The target is a ferric uptake regulator from Sediminispirochaeta, a member of the Fur family of metal-sensing bacterial transcription factors. The site is a mostly helical surface where hydrophobic side chains lie among glutamates and arginines.

Target sequence: MDYSSRGYGRGFGRGCSRAEGPFQRKGVRMTLTRRVIIEALDRADGYLSAEELFLIVREEYPGIGVATIYRTLQLLEELALVQRVETGEGRARYAMSRDKDAGEAGVGNEVVLICDRCGKVIRQPKAAARCSELFDSLSRKAEENYRFHTERQVLQIHGLCAGCTGAPSEKSR

The binder is a nanobody with this starting sequence: DVQLVESGGGLVQPGGSLRLSCAASESINNSYTMAWYRQGPGEQRELVAVILPGGITDYADSVKGRFTISRDNAKNMVYLLMSNLRPEDTAVYYCNRLFFRPWGQGTQVTVSS

All structures and binding effects here are inferred by computation, not observed. Numbering runs sequentially along each chain, without an antibody scheme. Every swap is in the binder, and each mutant is built on and compared with the working design, the best one so far.

What happens with Ile56Val, Phe99Leu and Phe100Leu? In CDR3, Phe99 nestles among target Val36, Glu39, Ala40, Arg43, Ile56 and Glu60, while Phe100 grazes Arg43. The binder's own Ile56, in CDR2, brushes target Glu20 and Arg35.

Prediction: The set is predicted to be very harmful, and no reliable pose emerges. Leucine may fill the space around position 99 less well than a ring, though the swaps cannot be judged separately.

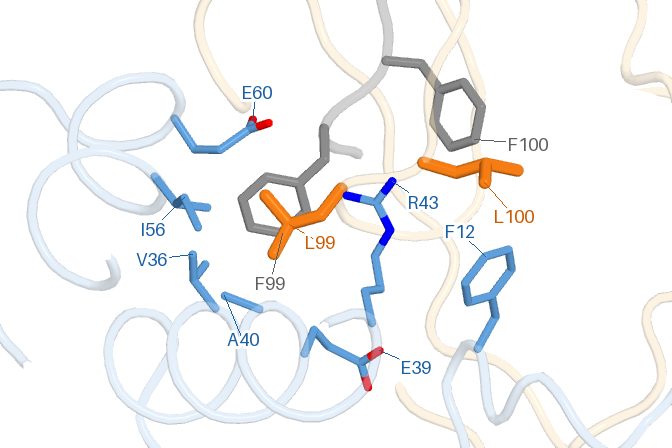
Phe99Leu and Phe100Leu near target Val36, Arg43 and Glu60, with old side chains gray, new ones orange and target residues blue. The close-ups each come from a single predicted structure, whose polar contacts are dashed; only those that persist from model to model count as bonds in the text.

What about Phe100His alone, where the CDR3 ring only skims target Arg43?

Prediction: Predicted binding is weaker, and the binder's placement is uncertain. So light a contact hardly explains the loss; perhaps phenylalanine also supports the shape of the loop.

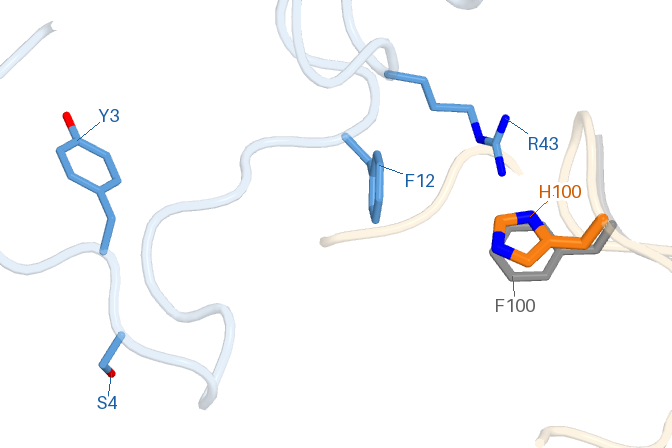
Phe100His beside target Phe12 and Arg43.

How do Tyr32Thr, Leu52Val and Phe100Ile fare? Tyr32 in CDR1 rests on target Phe12, Leu52 in CDR2 meets target Cys16, and Phe100 lies at the edge of target Arg43.

Prediction: Together they are predicted to diminish binding, with no dependable pose to inspect. Each side chain shrinks, so lost packing is a plausible cause.

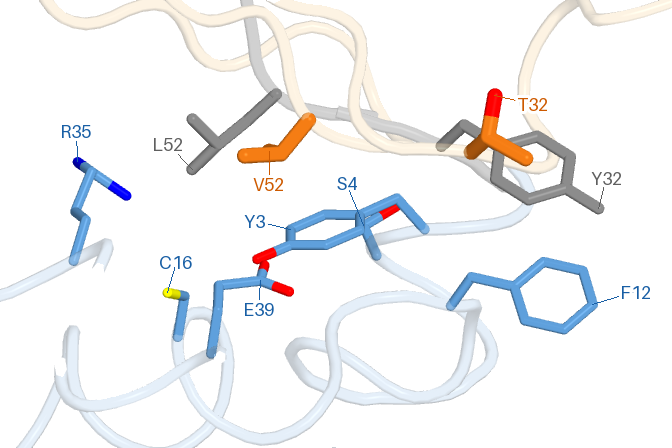
Leu52Val and Tyr32Thr with target Phe12, Cys16 and Arg35.

What follows from Leu52Ile, Leu98Phe and Phe99Tyr? Leu52 touches target Cys16, Leu98 in CDR3 lies against target Glu39 and Glu60, and Phe99 occupies the pocket around target Val36 and Ala40.

Prediction: Much weaker binding is predicted, and the complex cannot be modelled with confidence. A new ring and an added hydroxyl side by side may crowd the pocket.

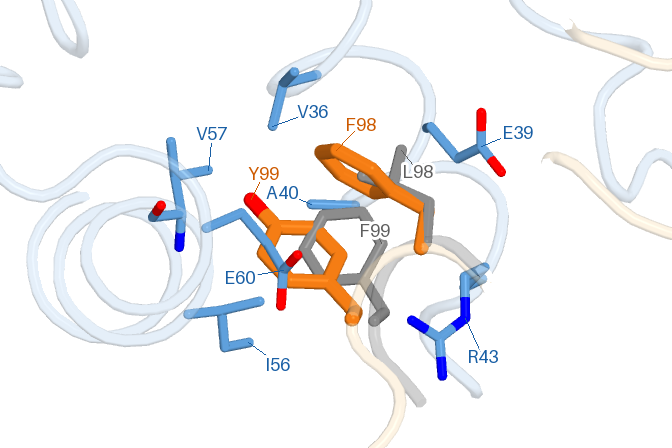
Phe99Tyr and Leu98Phe laid onto the earlier pose, near target Val36, Glu39 and Glu60.

What do Asn29Gly, Asn30Ser and Leu52Met do? Neither CDR1 asparagine holds a steady contact, while Leu52 leans on target Cys16.

Prediction: This mutant is predicted to be harmful, so the starting sequence remains the working design. Without a trustworthy pose, the contacts offer no explanation.

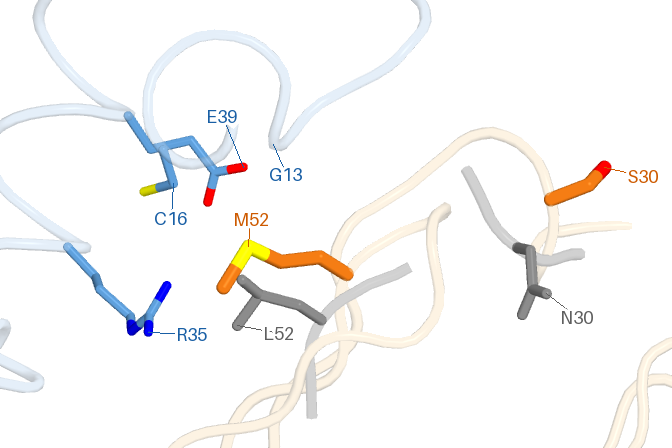
Leu52Met and Asn30Ser with target Gly13, Cys16 and Arg35.

How does the binder respond to Ser31Leu in CDR1, with Ile56Val and Tyr59Phe in CDR2? Ser31 just reaches target Phe12, Ile56 brushes target Glu20 and Arg35, and Tyr59 grazes target Leu32.

Prediction: The combination is predicted to boost binding, and all three swaps enter the working design. The new residues make the same faint contacts as the old, leaving the gain unexplained and no single swap to credit.

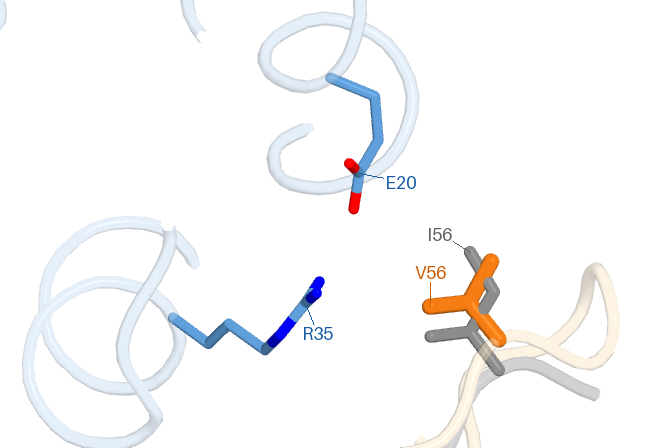
Ile56Val next to target Glu20 and Arg35.

What comes of Asp58Tyr? This CDR2 aspartate sits against target Leu32 and forms a salt bridge with target Arg35.

Prediction: Predicted binding is stronger, and the swap is carried forward. Tyr58 hydrogen-bonds to target Glu20 and lies against target Met30, Leu32 and Arg35. Binder Leu52 gains packing on Arg35, while binder Tyr32 loses its hold on target Phe12. A broad ring with a polar tip probably suits this mixed patch well enough to outweigh the lost salt bridge.

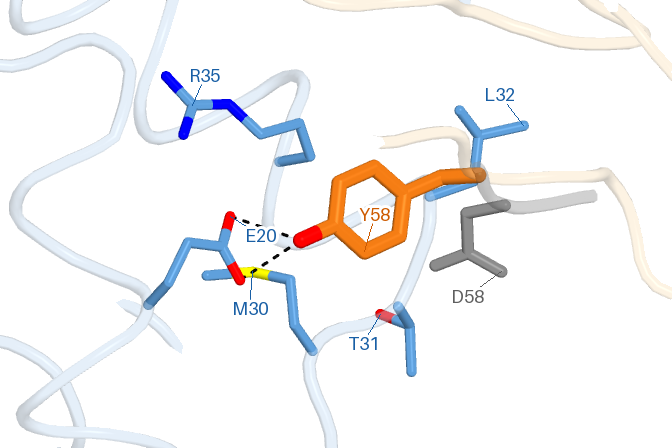
Asp58Tyr among target Glu20, Met30, Leu32 and Arg35.

What if Pro53Tyr, Tyr58Phe and Phe99Pro are combined? Pro53 in CDR2 touches target Cys16, Tyr58 bonds to target Glu20, and Phe99 fills its pocket while its backbone bonds to target Glu60.

Prediction: They are predicted to diminish binding sharply, and no clear pose results. Phenylalanine lacks the hydroxyl for Glu20, and proline has neither an aromatic ring nor a backbone NH, so both positions may lose their grip.

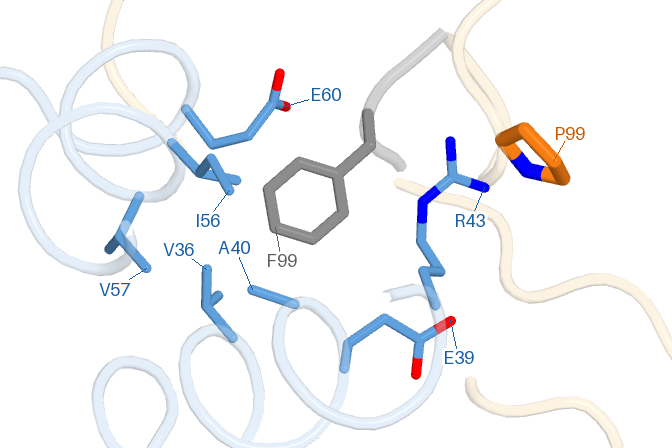
Phe99Pro laid onto the earlier pose, among target Val36, Ala40 and Glu60.

What is the effect of Leu52Phe, Gly54Phe and Arg101Gly? Leu52 rests on target Arg35, and Gly54 in CDR2 has no steady partner. Arg101 in CDR3 forms a salt bridge with target Glu60 and bonds to the backbone of target Glu59.

Prediction: Binding is predicted to be far weaker, with the pose unresolved. Glycine cannot keep the salt bridge, and the added rings may overfill CDR2.

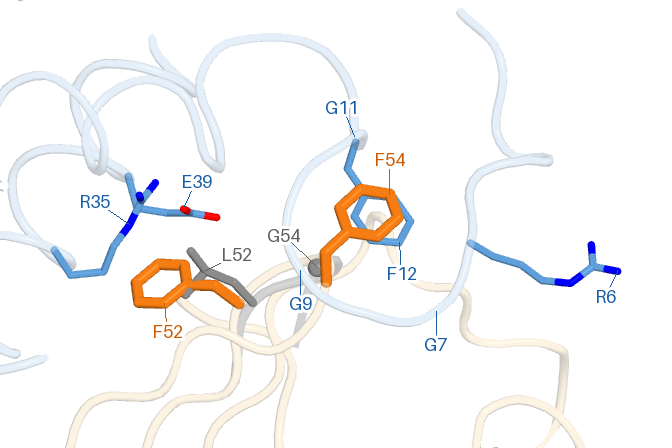
Gly54Phe and Leu52Phe laid onto the earlier pose, near target Phe12, Arg35 and Glu39.

How does Val50Met compare, at a CDR2 position that contacts target Leu32?

Prediction: The swap is predicted to be harmless but no real gain, so Val50 stays. Methionine reaches target Leu32, Arg35 and Val36. Binder Leu47 gains a backbone hydrogen bond with target Glu60 and binder Tyr58 bonds to Arg35, but binder Thr33 loses its bond to target Glu39. These changes may cancel out.

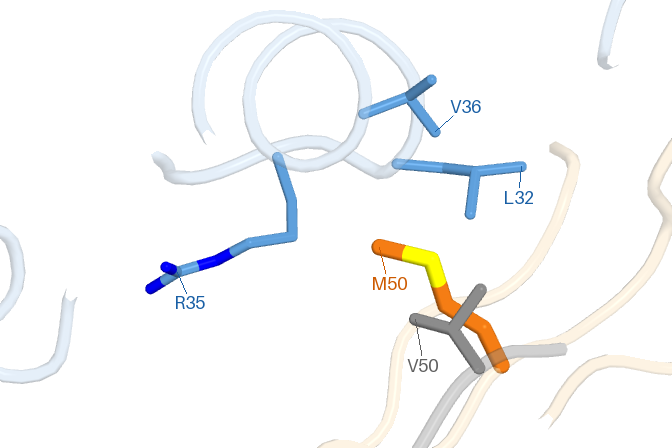
Val50Met beside target Leu32, Arg35 and Val36.

Where do Gly54Asn, Tyr58Asp and Phe59Tyr lead? Gly54 has no lasting contact, Tyr58 spans target Glu20, Met30, Leu32 and Arg35, and Phe59 skims Leu32.

Prediction: Predicted binding is much weaker. The pose shifts, and Asp58 regains its salt bridge with target Arg35 and bonds to the backbone of target Leu32. Binder Asn54 and Tyr59 make only glancing contacts, and binder Leu52 comes off Arg35. The loss fits a preference for tyrosine at 58, although the other swaps may contribute.

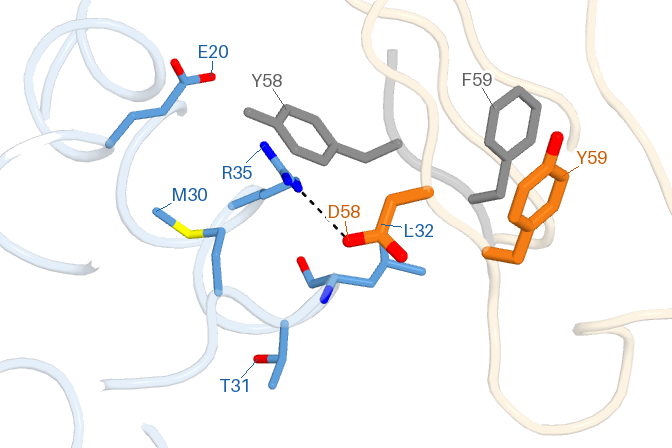
Tyr58Asp and Phe59Tyr with target Glu20, Met30, Leu32 and Arg35.

And Leu31Gln, Gly54Asp and Tyr58Arg? Leu31 and Gly54 have no steady partners in the working design, whereas Tyr58 bonds to target Glu20 and covers target Met30, Leu32 and Arg35.

Prediction: The trio is predicted to be strongly harmful and yields no convincing pose. One possible cause is that arginine brings a positive charge close to target Arg35.

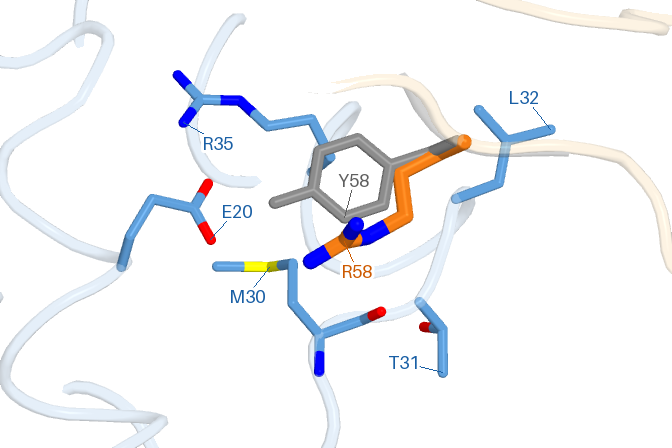
Tyr58Arg laid onto the earlier pose, near target Glu20, Leu32 and Arg35.

What results from Leu52Ile, Val56Trp and Phe99Leu? Leu52 lies on target Arg35, Val56 just reaches target Glu20, and Phe99 sits in the pocket by target Val36 and Ala40.

Prediction: These swaps are predicted to diminish binding. In a shifted pose, Ile52 meets target Glu20 and Arg35, Trp56 covers target Met30, Thr31 and Arg35, and Leu99 keeps most of the pocket contacts. However, binder Tyr58 loses Glu20 and Met30, and binder Val50 leaves target Leu32. The tryptophan may be competing for the surface that Tyr58 uses.

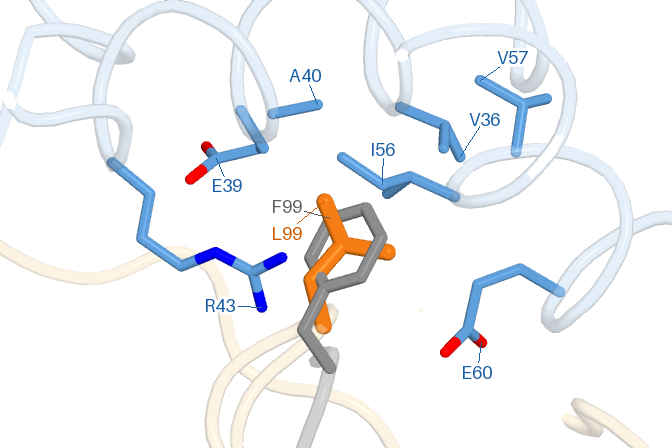
Phe99Leu among target Val36, Ala40, Arg43 and Ile56.

How do Leu31Phe, Leu52Asn and Phe59Leu turn out? Leu31 has no regular contact, Leu52 presses on target Arg35, and Phe59 lightly meets target Leu32.

Prediction: Far weaker binding is predicted, and the binder cannot be placed reliably. Polar asparagine may be a poor substitute for leucine along the arginine's hydrocarbon stem, but its effect is not isolated.

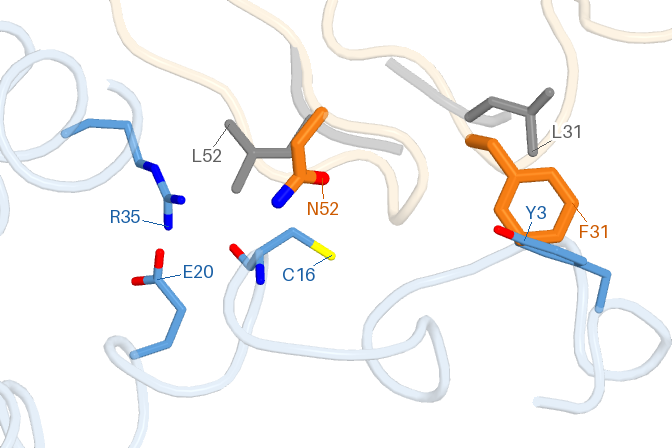
Leu52Asn and Leu31Phe laid onto the earlier pose, with target Cys16, Glu20 and Arg35.

What does Phe99Trp do by itself? The phenylalanine is surrounded by target Val36, Glu39, Ala40, Arg43, Ile56 and Glu60.

Prediction: The larger ring is predicted to be harmful. It keeps the backbone bond to target Glu60 and reaches target Val57, but gives up Glu39. The pose shifts, and binder Phe100 no longer rests on target Arg43. The pocket appears to be sized for phenylalanine.

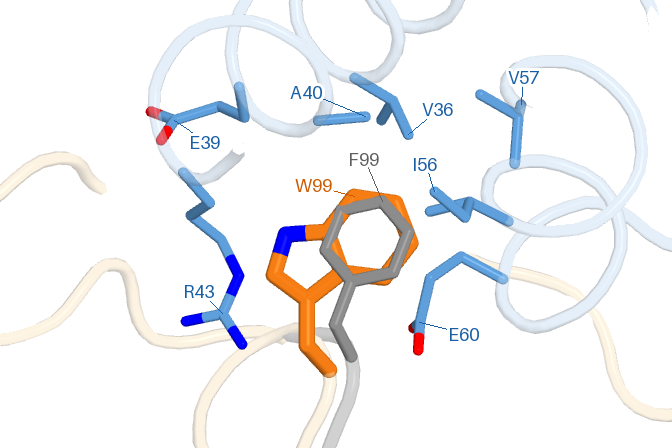
Phe99Trp among target Val36, Glu39, Arg43, Val57 and Glu60.

What about Phe59Tyr, Phe100Val and Arg101Phe? Phe59 grazes target Leu32, Phe100 lies against target Arg43, and Arg101 engages target Glu60 and the backbone of target Glu59.

Prediction: The mutant is predicted to diminish binding greatly. The binder adopts a different pose, in which none of the new residues holds a steady contact. Losing the salt bridge and the neighbouring ring probably loosens CDR3.

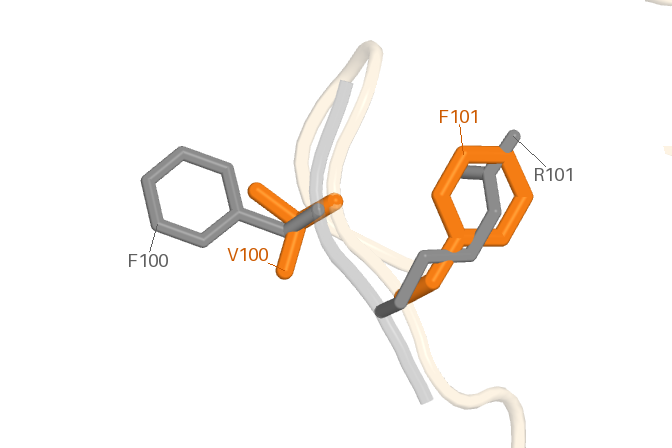
Arg101Phe and Phe100Val, with the old binder laid onto the new pose and no target residue near enough to draw.

What happens with Val56Ile, Tyr58Asp and Phe100Asp? Val56 brushes target Glu20, Tyr58 bonds to it while covering target Met30, Leu32 and Arg35, and Phe100 leans on target Arg43.

Prediction: Predicted binding is far weaker, with no settled pose. Although each aspartate could in principle pair with a target arginine, aromatic packing seems to be worth more at these positions.

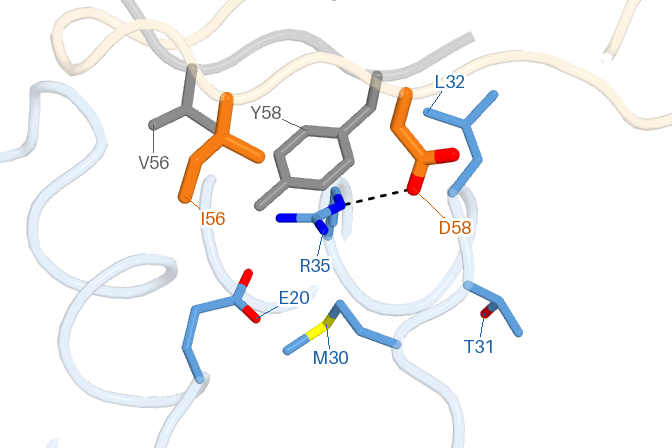
Tyr58Asp and Val56Ile near target Glu20, Met30 and Arg35.

How does Leu52Met fare alone, where the leucine rests against target Arg35?

Prediction: Predicted binding is essentially unchanged, and the working design keeps Leu52. Methionine touches target Arg35 and Glu39, but the pose shifts and binder Thr33 loses its hydrogen bond to Glu39, possibly an even trade.

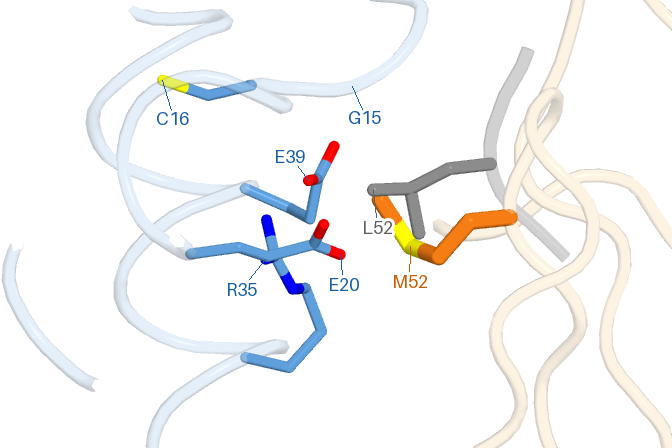
Leu52Met with target Cys16, Arg35 and Glu39.

The best design overall carries Ser31Leu, Ile56Val, Asp58Tyr and Tyr59Phe. Its predicted binding is much stronger than that of the starting nanobody, and its interface is modelled with moderate confidence.

Final sequence: DVQLVESGGGLVQPGGSLRLSCAASESINNLYTMAWYRQGPGEQRELVAVILPGGVTYFADSVKGRFTISRDNAKNMVYLLMSNLRPEDTAVYYCNRLFFRPWGQGTQVTVSS

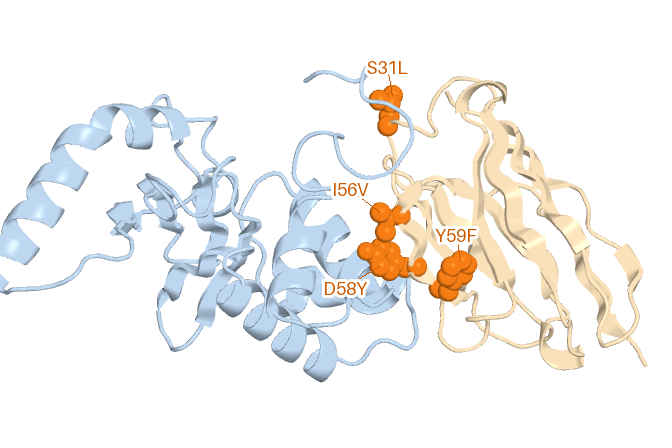
The whole final complex, with the target pale blue, the binder pale orange and side chains that differ from the start as orange spheres.

What does this target want from a binder? The predictions favor aromatic anchors in both CDR2 and CDR3. Tyr58 covers target Met30, Leu32 and Arg35 while bonding to Glu20, and Phe99 fills the pocket lined by target Val36, Ala40 and Ile56. Beside it, they favor Phe100 against target Arg43 and, on the evidence of combined swaps only, a positive Arg101 facing target Glu60.

In the model, aliphatic side chains support these anchors: binder Leu47 and Val50 on target Leu32, Leu52 on target Arg35, and Leu98 on target Glu39 and Glu60. Binder Thr33 and Tyr37 hydrogen-bond to those same glutamates. Methionine is tolerated at 50 or 52, and Leu31, Val56 and Phe59 are favored as a group.

The predictions argue against a charged residue at 58, a larger or smaller side chain at 99, and replacing Phe100 or Arg101, though many of those swaps appear only alongside others. Extra contacts bring no predicted benefit in themselves, particularly when they displace an anchor.